The target is an N-acetyltransferase from Sphaerotilaceae, or possibly one domain of it.

Target sequence: MNPPVQHNPDQNRFECSLQGALALCQYRRRDGGVDFVHTEVPEALSGQGVAAAMVRQALEWARSEGLSVRPLCSYVASYMRRHPETQDLLERGA

Starting minibinder: MKSIKDFKKKLKKMSKKEAKAFAAKFKSLDDFYDFMFNNYKDAKLKKMEKKIDRLWKELKKKAQ

Predicted starting complex, target first:
């Protein structure tokens, strides 16, 4: 089952509301780029593919917008290392 | 927060039946990373990644 990921641009985050809990992947826009600054998954949602689903959609969105990425939180940094097809999004020096 | 060493001990004690039930919680390595980052910590990110990769393989093998 795919976690229900929603993009909340008004709050600069991707989120997943499931089982009465909220997971989020927070970003900050820059001129021509985006910083992923915080990923939080409540314990109740741990291990259900929620963080990976949010990050996957966030990176697809960044690509569609032509944005370079700085993965400032460890989960997104680790995700991009494990998924080489995402690495072309990395901002120079990131 | 518990260390990855604590998880390693837990995994070594699991029976095949327990490992199969536990492994079924994860669709992929990404799900296992999510679980490990939420529940455990280690000193360095790259070192943590190597330990998680190794534990995932060990879990999958035991669950066969």
């Amino acid at each position: 089952m795919n976690p229900p990921v929603q993009h909340n641009p008004d709050q600069n985050r991707f989120e997943c509301s499931l089982q009465g809990a909220l997971a989020l992947c927070q970003y900050r826009r820059r001129d021509g780029g985006v910083d992923f600054v915080h990923t939080e998954v409540p314990e109740a949602l741990s291990g259900q593919g929620v963080a990976a689903a949010m990050v996957r959609q966030a990176l697809e969105w960044a690509r569609s917008e032509g944005l370079s990425v700085r993965p400032l939180c460890s989960y997104v940094a680790s995700y991009m290392r494990r998924h080489p097809e995402t690495q072309d999004l990395l901002e120079r020096g990131a | 927060m518990k260390s990855i060493k604590d998880f390693k001990k837990k995994l070594k004690k699991m029976s095949k039946k327990e490992a199969k039930a536990f492994a079924a919680k994860f669709k992929s390595l990404d799900d296992f990373y999510d679980f490990m980052f939420n529940n455990y910590k280690d000193a360095k990110l790259k070192k943590m990644e190597k330990k998680i990769d190794r534990l995932w393989k060990e879990l999958k093998k035991k669950a066969q």

None of these binders has been made or tested, so every structure and binding effect here is a prediction.

## Mutant 1: D31A

With D31A, the binder is predicted to grip the target about the same. Asp31, on the binder's third helix, rests against target Gly49 and hydrogen-bonds to its backbone, whereas alanine only grazes that loop. Binder Lys27 also loses its bond to the backbone of target Met1. Both bonds seem dispensable, and the starting design stays.

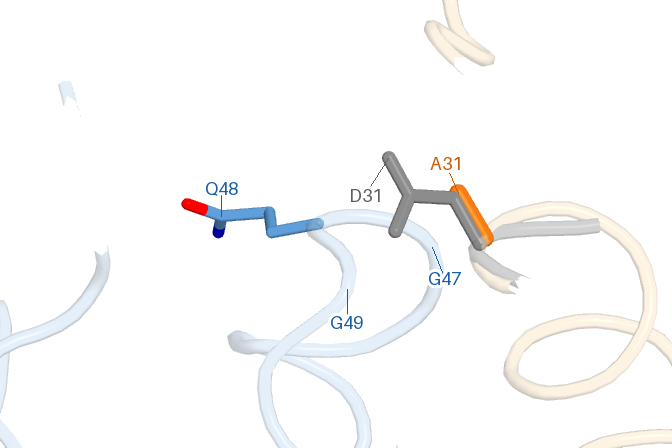
D31A beside target Gly47, Gln48 and Gly49, with the old side chain gray, the new one orange and the target's residues blue. Dashes in these pictures mark polar contacts in a single prediction; the text counts only contacts that most of the models share.

## Mutant 2: N39I

Under N39I, the predicted interface becomes neither stronger nor weaker. Binder Asn39 hydrogen-bonds to target Ser46, which an isoleucine side chain cannot do, and the new residue finds no lasting contact. Binder Asp34 picks up a bond to the backbone of target Gly49, perhaps offsetting the loss. The replacement is not kept.

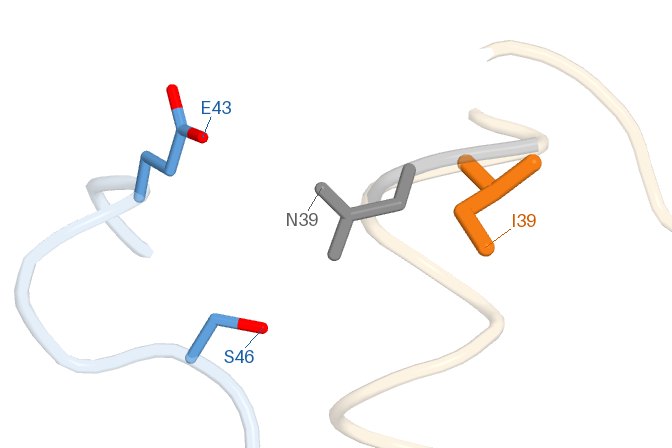
N39I near target Glu43 and Ser46.

## Mutant 3: D31T

The predicted effect of D31T is weaker binding. The binder gives up Asp31, with its bond to target Gly49, and can no longer be placed reliably on the target. Since alanine is tolerated here, the missing bond is an unlikely cause. Threonine branches right next to the backbone, which may suit the helix or the nearby target loop poorly.

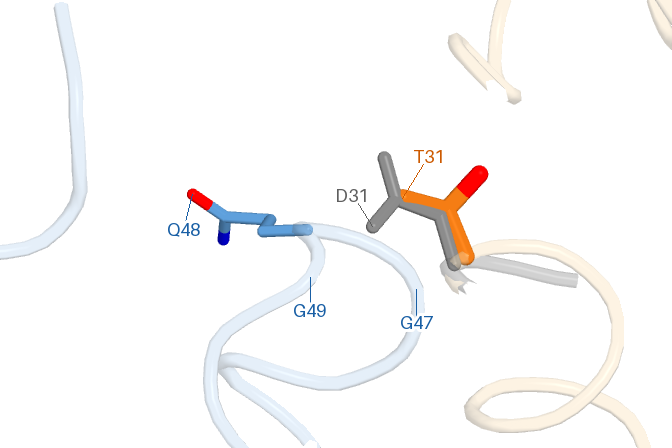
D31T beside target Gly47, Gln48 and Gly49.

## Mutant 4: D34E

Bearing D34E, the binder is expected to bind more strongly. Asp34, also on the third helix, only leans on target Ala51. Glutamate, one carbon longer, packs against Val41 as well and hydrogen-bonds to the backbone of Gly47 and Ala51. The extra reach probably lets its carboxylate meet the backbone NH groups where this target loop runs into a helix.

Nearby, binder Leu29 settles against target Arg82, and binder Asp30 gains contacts with target Tyr75 and Tyr79. This is now the best design so far.

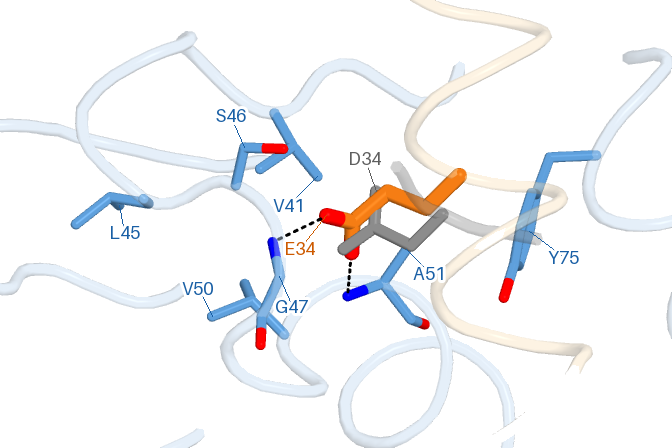
D34E among target Val41, Ser46, Gly47, Val50 and Ala51.

## Mutant 5: D31A and K46G

With D31A and K46G together, the binder is predicted to grip far better. Lys46, on the binder's fourth helix, lies against target Arg81, putting positive charge next to positive charge. Glycine removes that side chain. Ala31 gives up aspartate's bond to target Gly49, while binder Glu34 gains bonds to the backbone of Gln48 and Gly49.

Relief of repulsion is a plausible explanation, as is freer access to the loop for Glu34. D31A alone makes little difference in the starting design, but neither replacement is tested alone alongside Glu34, so the credit stays with the pair. Both carry forward in the new best design so far.

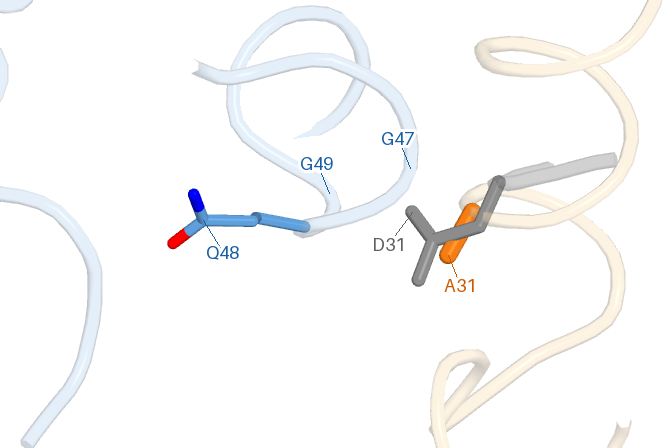
D31A beside target Gly47, Gln48 and Gly49.

## Mutant 6: D30I

Under D30I, the modelled interface becomes far weaker, and no dependable bound arrangement emerges. Binder Asp30 forms a salt bridge with target Arg82, hydrogen-bonds to His83 and packs against Ala52. Isoleucine has neither a charge nor a polar tip, so it probably leaves this basic, polar patch without a partner.

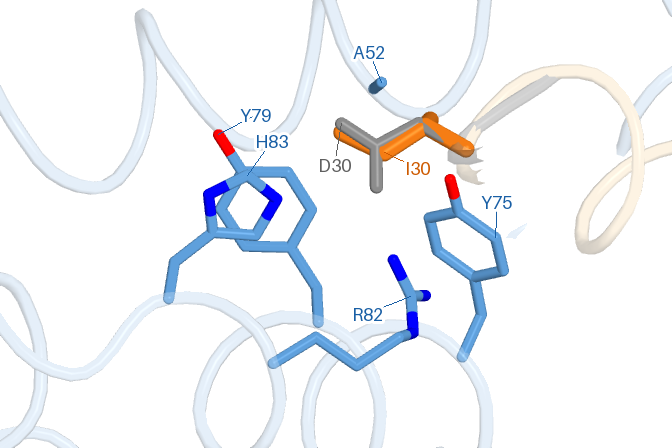
D30I laid onto the earlier design's pose, with target Ala52, Tyr75, Tyr79, Arg82 and His83.

## Mutant 7: E34V

The expected effect of E34V is much weaker binding, with the binder's placement left uncertain. In the best design so far, Glu34 hydrogen-bonds along the target backbone from Gly47 to Ala51. Valine is short and nonpolar and cannot make those bonds, which suggests that they anchor the complex.

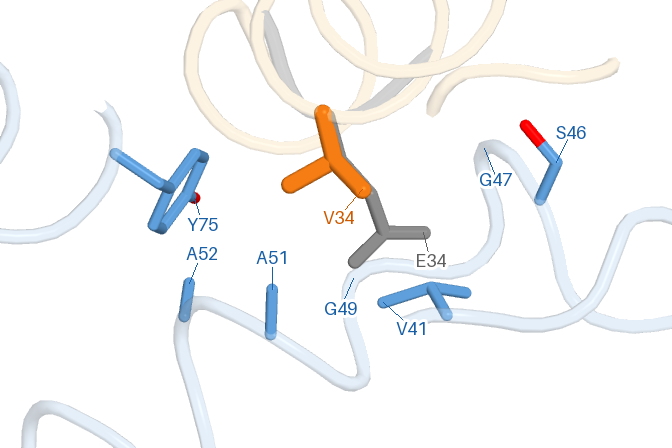
E34V laid onto the earlier design's pose, near target Val41, Gly47, Gly49 and Ala51.

## Mutant 8: A31L and L45M

Bearing A31L and L45M, the binder is expected to bind far less strongly. Binder Ala31 just brushes the target's Gly47 loop, and Leu45, in a binder loop, rests on target Ser74. The mutant has no convincing docked position. Leucine may crowd the target loop, or flexible methionine may support the Ser74 contact less well, but the two effects cannot be separated.

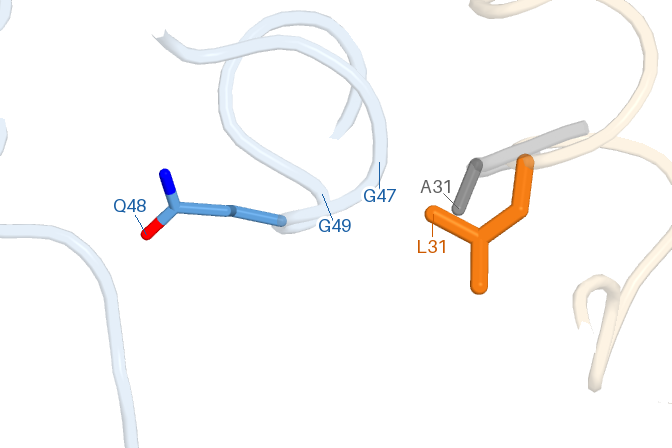
A31L beside target Gly47, Gln48 and Gly49.

## Mutant 9: E49W

With E49W, the binder is predicted to grip the target better. Glu49, on its fourth helix, makes a hydrogen bond to target Ser78 and a salt bridge with Arg81. Tryptophan gives up both and lies across Ser74, Ala77, Ser78 and Arg81.

The small side chains on this face of the target helix leave room for a broad ring, and arginine packs well against aromatics. Covering that surface is probably worth more than the polar bonds it displaces. Binder Leu29 and Asp30 also add packing against target Arg82, Tyr79 and His83. This becomes the best design so far, and the following mutants are made from it.

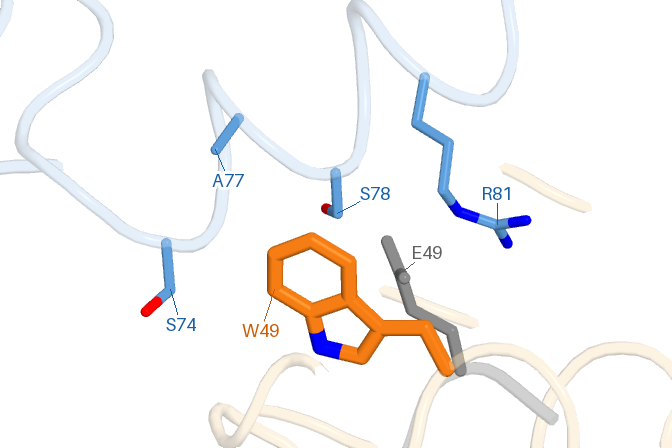
E49W against target Ser74, Ala77, Ser78 and Arg81.

## Mutant 10: N38Y and D53E

Under N38Y and D53E, the computed interface becomes much weaker. Binder Asn38 hydrogen-bonds to target Ser46 and the backbone of Val41. The larger tyrosine packs on Val41 and bonds to the backbone of Thr39 instead. Binder Asp53 has a salt bridge with target Arg81 that glutamate fails to keep, despite having the same charge. Either change could be responsible, as each disrupts a polar pairing.

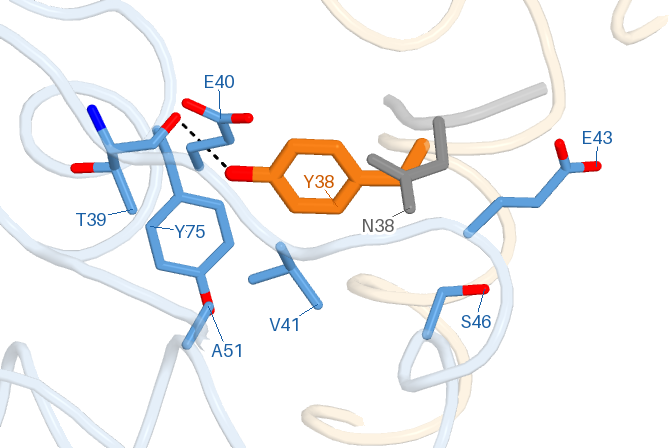
N38Y near target Thr39, Val41 and Ser46.

## Mutant 11: F37T and N38E

The predicted effect of F37T with N38E is far weaker binding, and the model cannot settle on a complex. Binder Phe37 packs against target Ser74 and Tyr75, a surface that threonine is probably too small to cover. Glutamate at binder position 38 lacks asparagine's hydrogen-bond donor and brings negative charge toward a target stretch containing Glu40 and Glu43. Either or both could explain the drop.

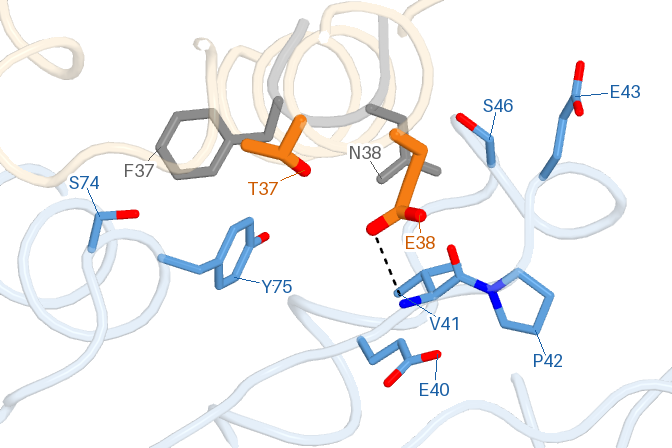
F37T and N38E with target Glu40, Val41, Glu43, Ser46, Ser74 and Tyr75.

## Mutant 12: A31V

Bearing A31V, the binder is predicted to bind much less strongly. Valine presses on target Gly47, which alanine only skims, but binder Phe26 loses its own contact with that glycine. Binder Asp30 and Lys44 also stop packing against target Tyr79 and Ser74, respectively. As with threonine, a branch close to the backbone seems to fit badly here, even though it adds a local contact.

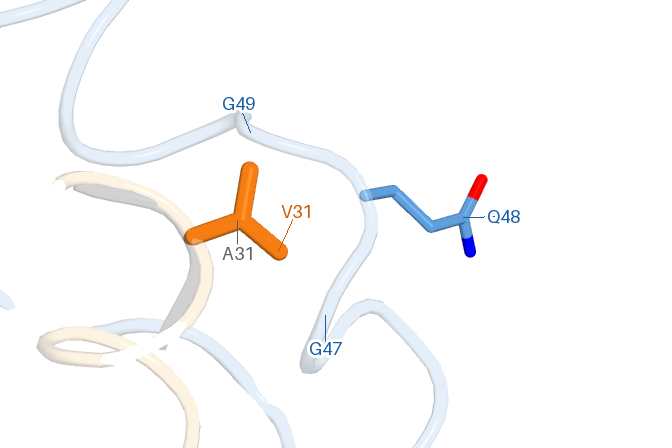
A31V beside target Gly47, Gln48 and Gly49.

## Mutant 13: K8E

With K8E, the modelled grip on the target is far worse. Position 8 is on the binder's first helix, and neither lysine nor glutamate has a lasting target contact there. The interface shifts anyway, with binder Leu29 leaving target Arg82 and binder Asp30 losing contacts with target Tyr75 and Tyr79. The charge reversal may act through the binder's own fold, but the contacts do not reveal the cause.

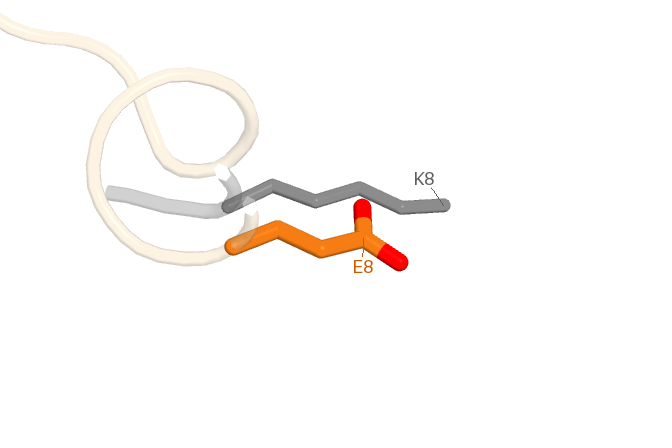
K8E, with no target residue close enough to be drawn.

## Mutant 14: F37Y

Under F37Y, the interface is expected to become far weaker. Tyrosine keeps the packing of binder Phe37 against target Ser74 and Tyr75 and adds a hydrogen bond to Ser78. However, binder Trp49 loses its hold on target Ala77 and Ser78, and binder Asp30 no longer packs on target His83. The added hydroxyl appears to compete with the tryptophan for the same patch.

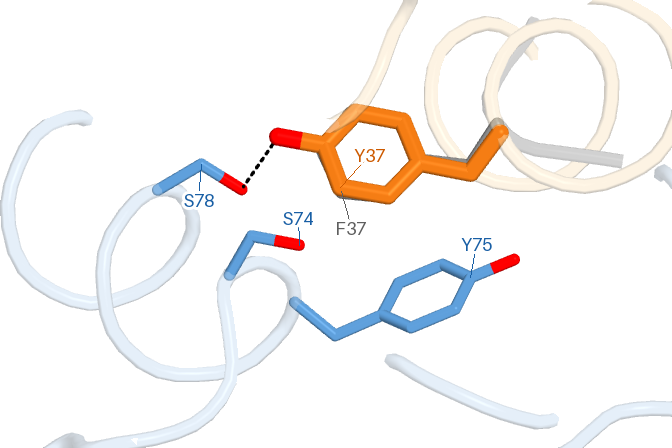
F37Y against target Ser74, Tyr75 and Ser78.

## Mutant 15: Y33H

The computed effect of Y33H is much weaker binding. Binder Tyr33 packs against target Ser78 and Arg82 and hydrogen-bonds to Arg81. Histidine keeps only the Arg82 contact, and its binder neighbors Leu29 and Asp30 lose contacts too. The smaller ring probably cannot span this part of the target helix.

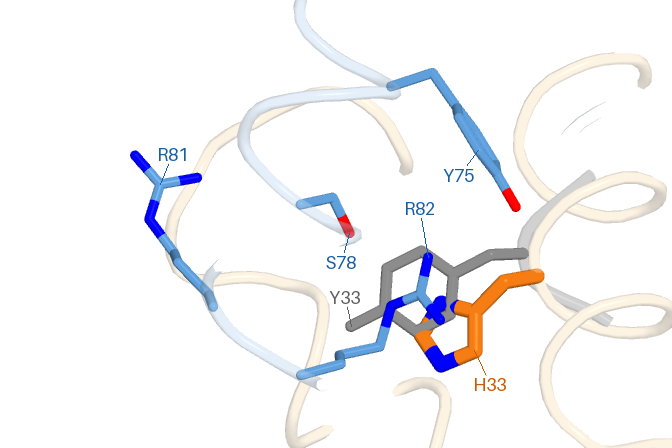
Y33H near target Tyr75, Ser78, Arg81 and Arg82.

## Mutant 16: E34D and W49G

Bearing E34D and W49G, the binder is predicted to bind far less strongly. At binder position 34, aspartate reaches target Val50 and Ala51 but loses glutamate's bonds to Gly47 through Gly49. At position 49, glycine uncovers the surface under the tryptophan and scarcely meets target Arg81. Both losses agree with the earlier gains at these positions, though their shares of the drop are unknown.

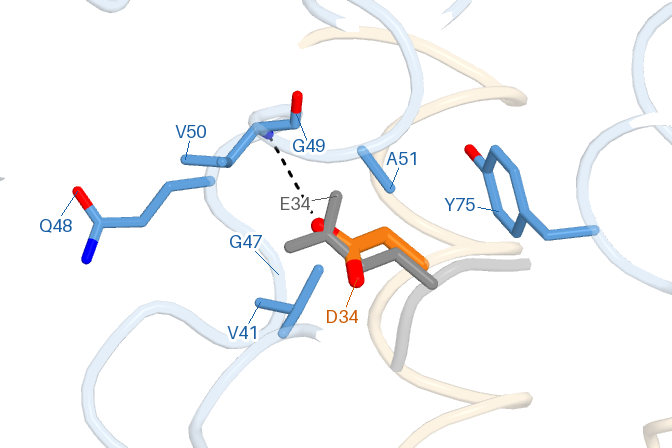
E34D near target Val41 and the stretch from Gly47 to Ala51.

## Mutant 17: E34D and F37Y

With E34D and F37Y, the binder is expected to grip far worse, and its position on the target becomes unreliable. The pair shortens the side chain that bonds to the target's Gly47 loop and adds a hydroxyl to the ring against target Ser74 and Tyr75. F37Y is already costly alone, and the shorter acid evidently does not rescue it.

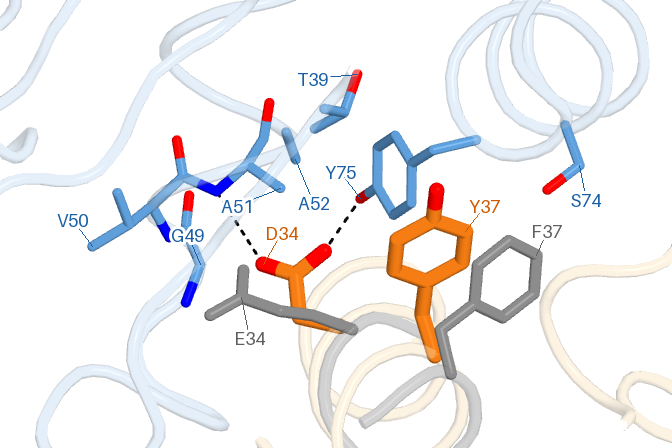
E34D and F37Y with target Gly49, Val50, Ala51, Ser74 and Tyr75.

## Mutant 18: K27E

Under K27E, the predicted interface becomes much weaker. In the best design so far, Lys27 sits in a binder loop with no persistent target contact. Glutamate gains a hydrogen bond to the backbone of target Met1, while binder Asp30 loses its packing on target His83. These small changes do not account for so large a drop.

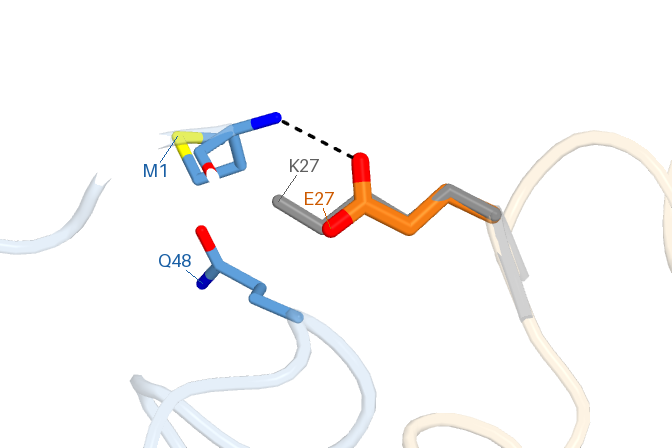
K27E near target Met1 and Gln48.

## What this target wants

The best design overall is mutant 9, which carries D31A, D34E, K46G and E49W. Its modelled interface is confident, and it is predicted to bind far better than the starting design.

Final sequence: MKSIKDFKKKLKKMSKKEAKAFAAKFKSLDAFYEFMFNNYKDAKLGKMWKKIDRLWKELKKKAQ

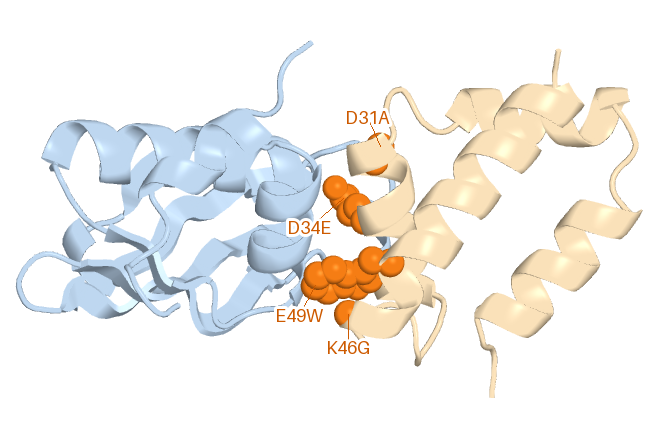
The whole final complex, with the target pale blue, the binder pale orange and the side chains that differ from the start shown as orange spheres.

The predictions favor a binder that holds two neighboring surfaces. One is the target backbone from Gly47 to Ala51, which calls for the reach and carboxylate of glutamate at binder position 34. Beside it, alanine suits position 31, while threonine and valine are best avoided. Binder Asn38 adds bonds to target Val41 and Ser46, although it is never changed alone.

The other surface is the target helix from Ser74 to His83. Here the predictions favor aspartate at binder position 30 to meet Arg82 and His83, tyrosine at 33, phenylalanine without an added hydroxyl at 37, and tryptophan at 49. Near target Arg81, the favored design keeps Asp53 and has no positive charge at 46, though neither choice is tested in isolation.

The predictions also argue against turning binder Lys8 or Lys27 into glutamate, even though neither lysine steadily touches the target. And they give little reason to chase an extra hydrogen bond or packing contact if it unseats the residues that already carry the interface.